# Side-chain changes in a minibinder against a Bacillota adenylyltransferase/cytidyltransferase family protein

A loop phenylalanine, set among leucines and methionines, marked the binding site on the target, an adenylyltransferase/cytidyltransferase family protein from Bacillota. All structures were computed, and each change in binding was a model's prediction for that interface rather than a measurement.

Target sequence: MTKILTFGVYDYFHLGHLRLFKQCRKFADYLIVAVQDGEYILKYKPDSRIMYSTEERVEMIEALRTVDEVIVYDSVCSKTLEKIDFDILALGEDHQGSRFEEVEKWCNEHGKRVIRMKRTPGICSSMIKESL

Starting 66-residue binder: MDREFVKYMIKMLRLLEDPPTQEIFFKYLIKLIKARIKFQKGEISEEEANKIYKSVYESYVKELNQ

The binder's first helix lay against target F13 and the helix bearing E56, E59, M60 and A63. Its second helix reached target Y12, M51 and the C-terminal stretch from I123 to L132. Each mutation was made in the binder, on the best design so far.

## 1. F26L

Binder F26, which rested against target I123 and I128, was replaced by leucine. Computed binding went down sharply. The variant could not be placed on the target with confidence, so poor reach by the shorter, branched side chain was only a possible explanation.

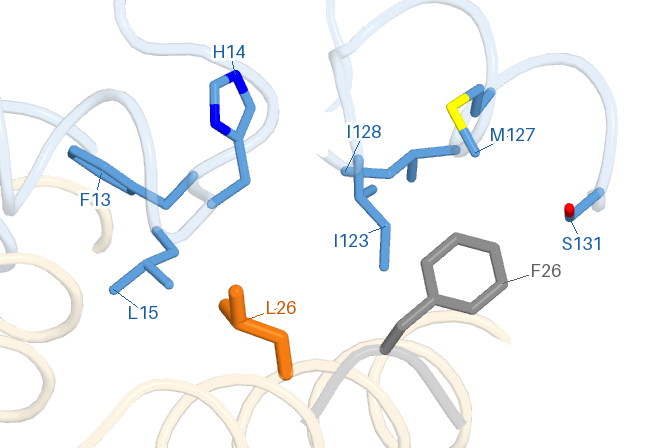
F26L laid onto the earlier pose near target I123, M127 and I128, with the old side chain gray, the new one orange and target residues blue. Only one of the repeated predictions is pictured each time, with dashes for its possible hydrogen bonds; a bond that most other predictions lack is treated as absent in the text.

## 2. F26I

Isoleucine took the place of the same phenylalanine beside target I123 and I128. This design was predicted to bind far worse. The binder adopted a different pose in which I26 met target F13 and L18, suggesting that a short, branched residue could not maintain the original packing.

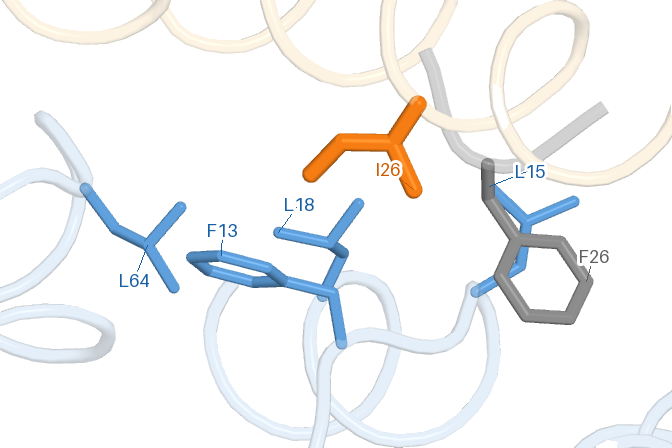
F26I, with the old binder laid onto the new pose, near target F13, L15 and L18.

## 3. R14Y

Binder R14 hydrogen-bonded to the backbone of target A63 and lay against the like-charged target R65. With tyrosine there, the modelled interaction got weaker. Y14 kept the hydrogen bond and packed against A63, but binder E17 lost its salt bridge to R65, which may have outweighed any relief of charge repulsion.

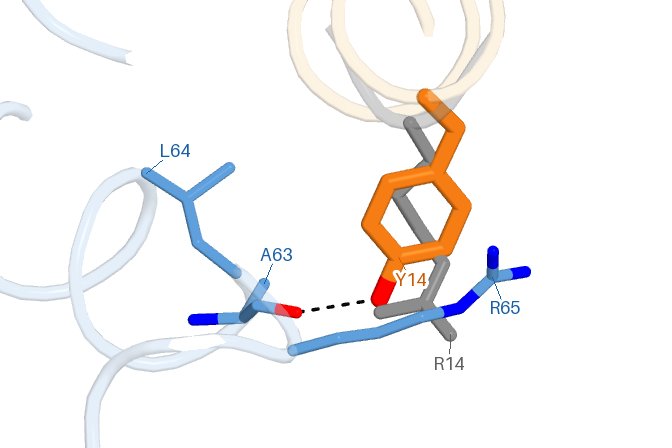
R14Y beside target A63, L64 and R65.

## 4. D2S

Serine replaced D2, a residue in the binder's N-terminal loop that formed a backbone hydrogen bond with target E56. The mutation was predicted to diminish binding. S2 only grazed E56, binder M1 lost contact with target E56 and E59, and the salt bridge from binder E17 to target R65 disappeared. Aspartate may have helped position the N-terminus.

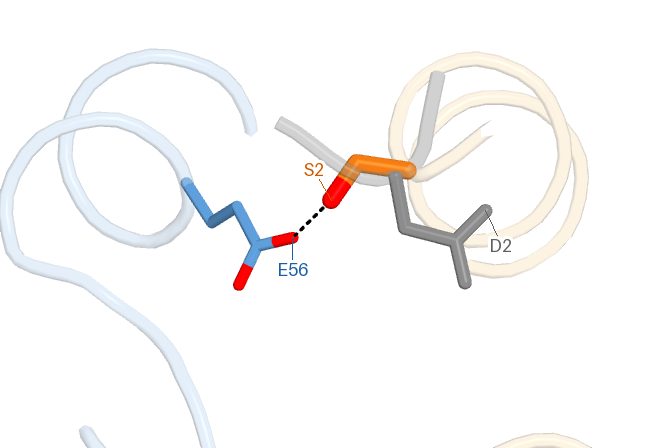
D2S beside target E56.

## 5. L13M

In the binder's first helix, L13 touched target F13 and was changed to methionine. Computed binding went up. M13 retained that contact and also reached target M60 and L64, probably because its flexible, unbranched chain extended further into the hydrophobic patch.

Nearby, binder L16 gained contact with target F13, while binder D18 met target L15 and formed a salt bridge with target R19. Binder E17 lost its bridge to target R65, showing that an improvement did not require that pair. L13M was carried forward.

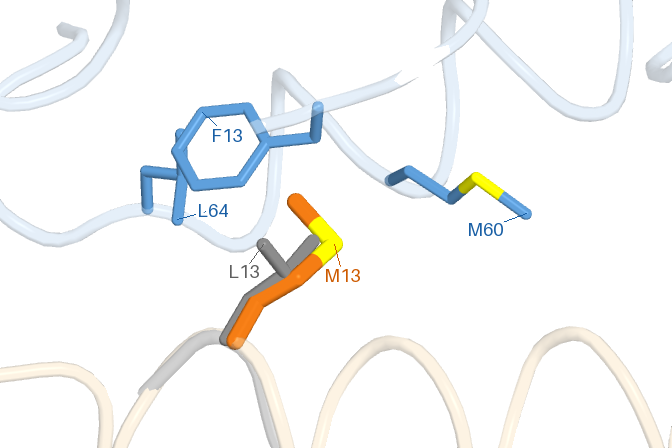
L13M among target F13, M60 and L64.

## 6. R36M

Binder R36, in the second helix, formed a salt bridge with target E56 before its mutation to methionine. The modelled interaction got much weaker, and no reliable pose emerged. Methionine offered a long side chain without a charge, so loss of the ion pair was the likely cause.

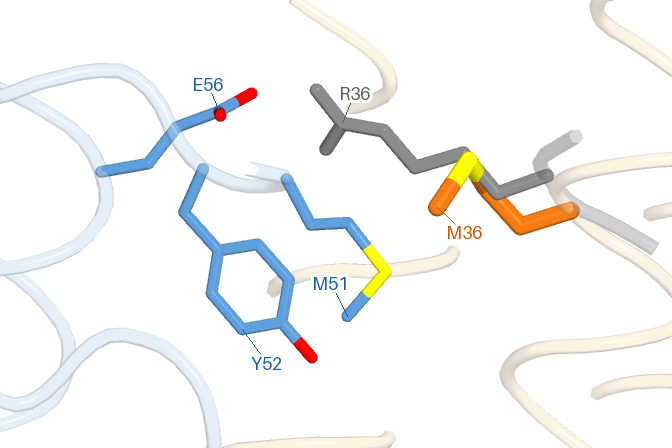
R36M near target M51, Y52 and E56.

## 7. I10Y

Tyrosine was substituted for binder I10, which sat against E59, M60 and A63 on the target helix. The design was predicted to bind much worse. Its placement was uncertain, but a large ring may have been too bulky for the space between the helices.

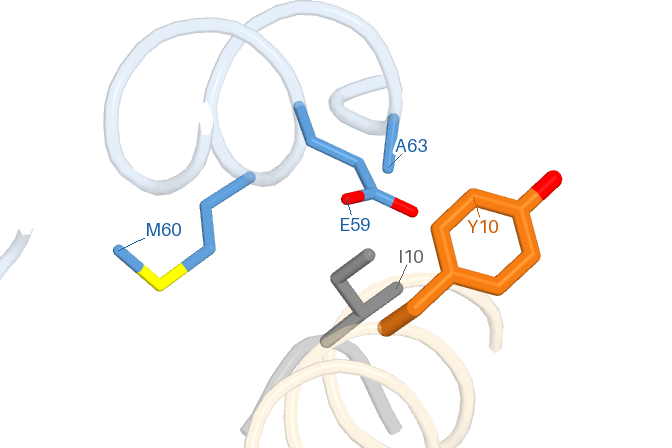
I10Y facing target E59, M60 and A63.

## 8. F5I

Early in the binder's first helix, F5 contacted target Y52 and M60. When it became isoleucine, computed binding went down. I5 still touched Y52, as binder R36 now also did, but no longer reached M60. The broader ring appeared better able to span both target residues.

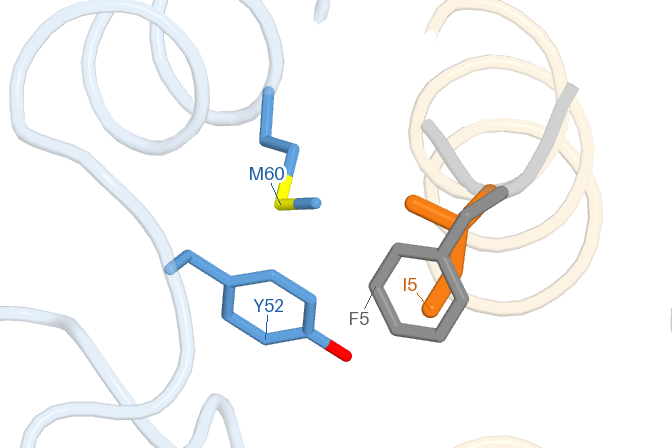
F5I beside target Y52 and M60.

## 9. F25L

Binder F25, in the second helix, only brushed target F13 and was mutated to leucine. This was predicted to diminish binding greatly. L25 made no consistent target contact, and binder M9, L16 and D18 lost their respective contacts with target Y52, F13 and L15, although binder I37 gained one with target L132. The ring may have supported the interface indirectly by holding the binder's helices in position.

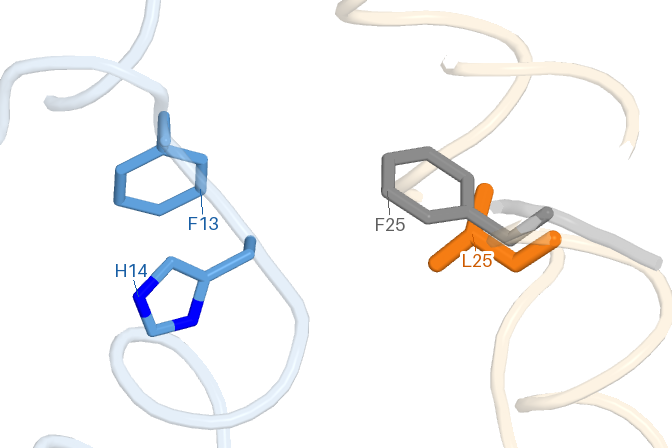
F25L near target F13 and H14.

## 10. M13W

Tryptophan replaced binder M13, which lay among target F13, M60 and L64. The modelled interaction got weaker. W13 kept F13 and L64 and added target L18 and I61, but lost M60. Binder M9 shifted from target Y52 to target F13, which binder L16 no longer touched, suggesting that the bulky indole disturbed its neighbours.

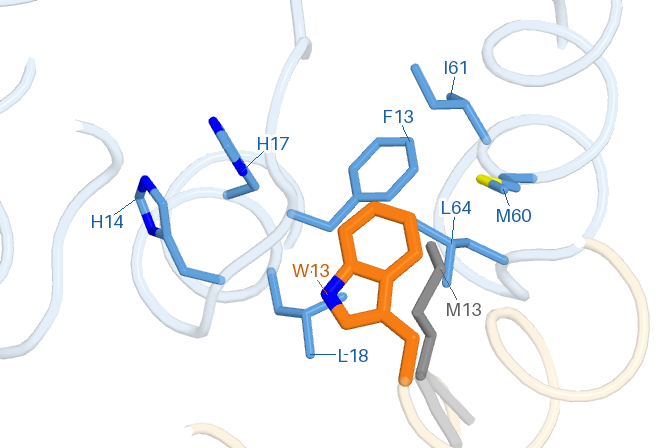
M13W among target F13, L18, M60, I61 and L64.

## 11. P19K

Binder P19, in the loop between the first two helices, had no consistent contact with the target and was changed to lysine. The mutation was predicted to boost binding greatly.

K19 did not steadily touch the target either, but the contacts around it shifted. Binder E17 gained packing against target L18 and L64 and a hydrogen bond to the backbone of target R65. Meanwhile, binder L16 left target F13, and binder D18 left target L15 and R19. Removing proline's backbone constraint may have let the end of the first helix settle more favorably, although an effect of the added charge could not be excluded. L13M+P19K became the best design so far.

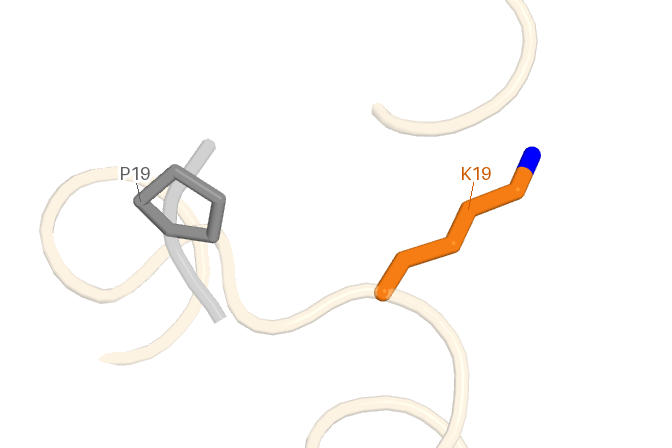
P19K, with the old binder laid onto the new pose and no target residue close enough to be drawn.

## 12. F26K

Binder F26, now touching target I123, M127 and I128, was replaced by lysine. Computed binding was essentially unchanged, and the mutation was not kept. K26 touched only I128, which binder I30 no longer reached. Binder Q22 moved its hydrogen bond from the backbone of target I123 to that of L15 and met target H14, while binder L16 regained target F13.

Lysine's long, unbranched chain may have supplied some of the ring's reach. Leucine and isoleucine had been tested on the starting design, however, so the comparison was indirect.

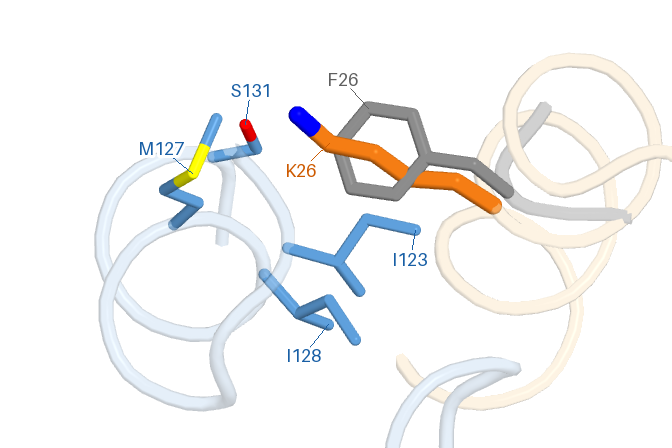
F26K near target I123, M127, I128 and S131.

## 13. I10A

Binder I10, still against target E59, M60 and A63, was shortened to alanine. Computed binding went down steeply. A10 scarcely reached A63, and binder Q22 lost its hydrogen bond to target I123. Together with the tyrosine result, this pointed to a space suited to a medium-sized hydrophobic residue.

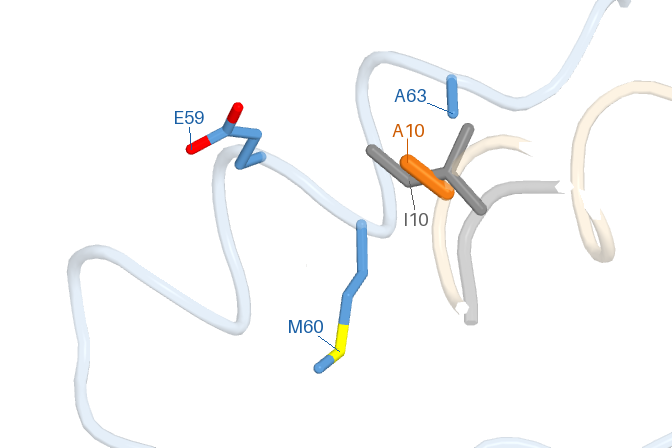
I10A facing target E59, M60 and A63.

## 14. M13I

Isoleucine replaced binder M13 at its contact with target F13, M60 and L64. The design was predicted to bind worse. I13 missed M60, plausibly because it was shorter. Binder F26 also lost target I123, and the hydrogen bond from binder Q22 switched to the backbone of target L15.

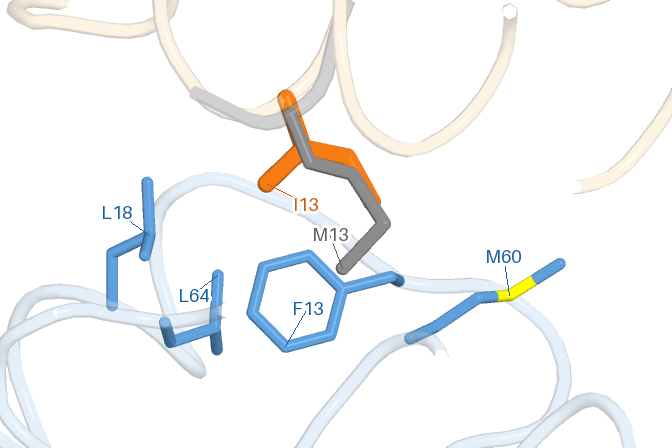
M13I among target F13, L18, M60 and L64.

## 15. K41N

Binder K41, a second-helix residue with no persistent target contact, became asparagine. The modelled interaction stayed about the same. N41 likewise made no lasting contact, consistent with a position outside the interface, and the mutation was not carried forward.

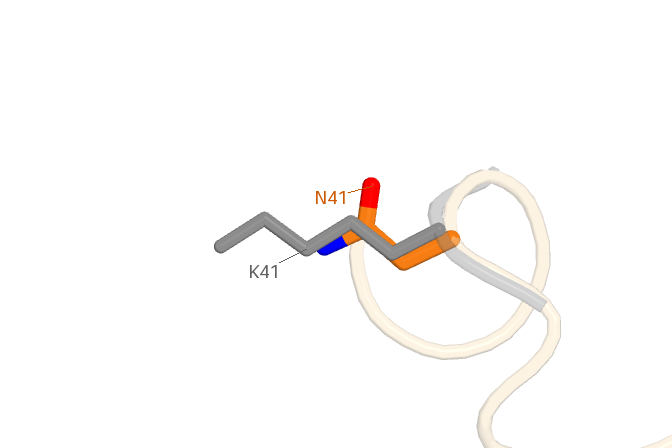
K41N, with no target residue near enough to be drawn.

## 16. L29F

Binder L29 lay against target I128 and was enlarged to phenylalanine. The change was predicted to diminish binding. F29 kept I128 and added target Y12, while binder F25 and F26 gained target F13 and S131, respectively. Binder Q22 traded its hydrogen bond to target I123 for one to target L15. These contacts did not clearly explain the decline.

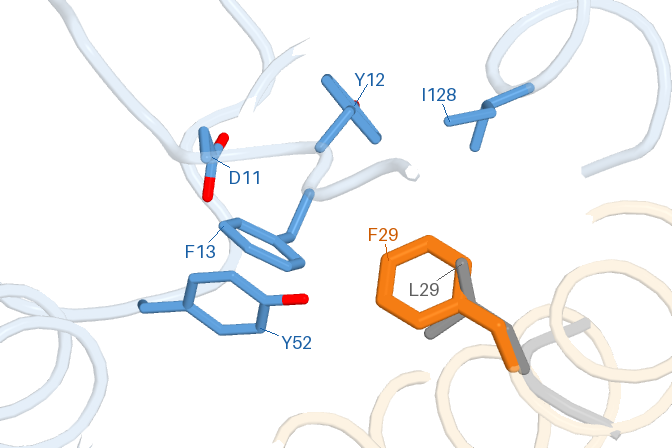
L29F near target Y12, F13 and I128.

## 17. F25Y

Tyrosine added a hydroxyl to binder F25, which only grazed target F13. Computed binding held roughly level, so the best design so far was unchanged. Y25 packed against F13 and hydrogen-bonded to its backbone, but among other shifts, binder M9 lost target Y52 and binder F26 lost target I123. The contrast with leucine suggested that the aromatic ring mattered more than the hydroxyl.

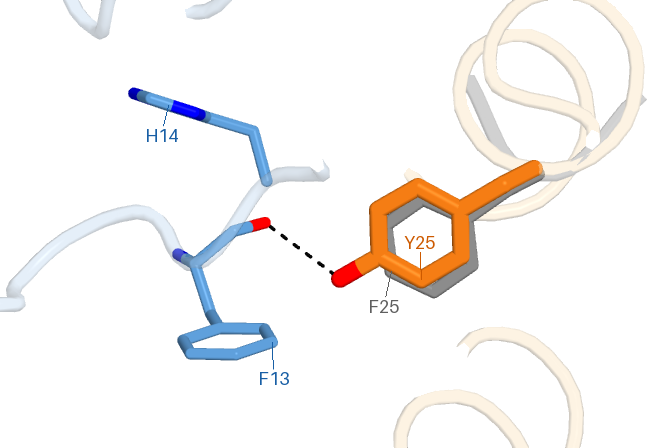
F25Y beside target F13 and H14.

## 18. M13F

Binder M13, in contact with target F13, M60 and L64, was mutated to phenylalanine. The modelled interaction got weaker. The new ring kept the same partners, but binder F26 lost target I123, and binder Q22 shifted its hydrogen bond to target L15. Reaching M60 was therefore not sufficient, and a rigid ring may have fitted less easily than flexible methionine.

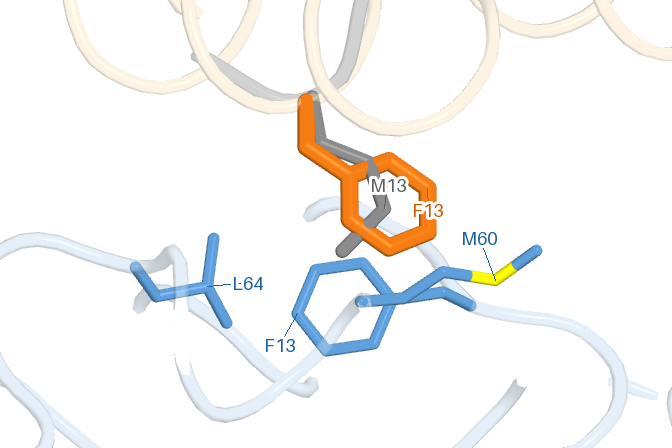
M13F among target F13, M60 and L64.

## The final design and the target's preferences

The best design overall was L13M+P19K, which had a confidently modelled interface and was predicted to bind far better than the starting binder.

Final sequence: MDREFVKYMIKMMRLLEDKPTQEIFFKYLIKLIKARIKFQKGEISEEEANKIYKSVYESYVKELNQ

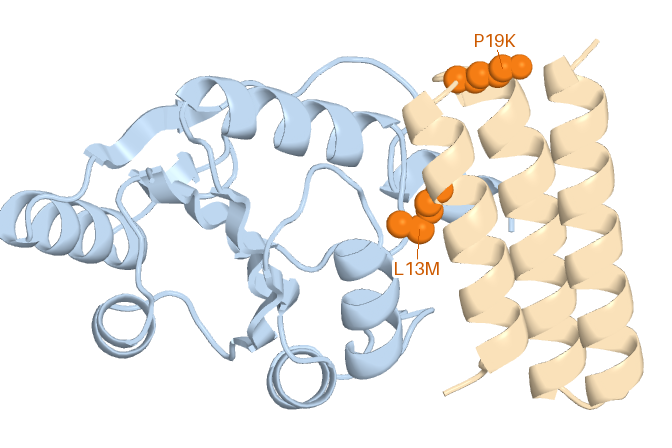
The final complex, with the target pale blue, the binder pale orange and the side chains changed by L13M+P19K as orange spheres.

The predictions favored a closely fitted hydrophobic face on the binder's first helix. Phenylalanine at position 5 spanned target Y52 and M60, medium-sized isoleucine at 10 lay against the target helix, and flexible methionine at 13 reached target F13, M60 and L64. On the second helix, they favored an aromatic ring at 25, phenylalanine or lysine at 26, and leucine over phenylalanine at 29.

Among polar residues, they favored keeping binder D2 and R36 beside target E56, and binder R14 beside target A63. Lysine was preferred to proline at loop position 19, despite making no steady contact. The predictions argued against branched or aromatic residues at 13, and most strongly against a much larger or smaller residue at 10, leucine at 25, short branched residues at 26 and loss of the charge at 36.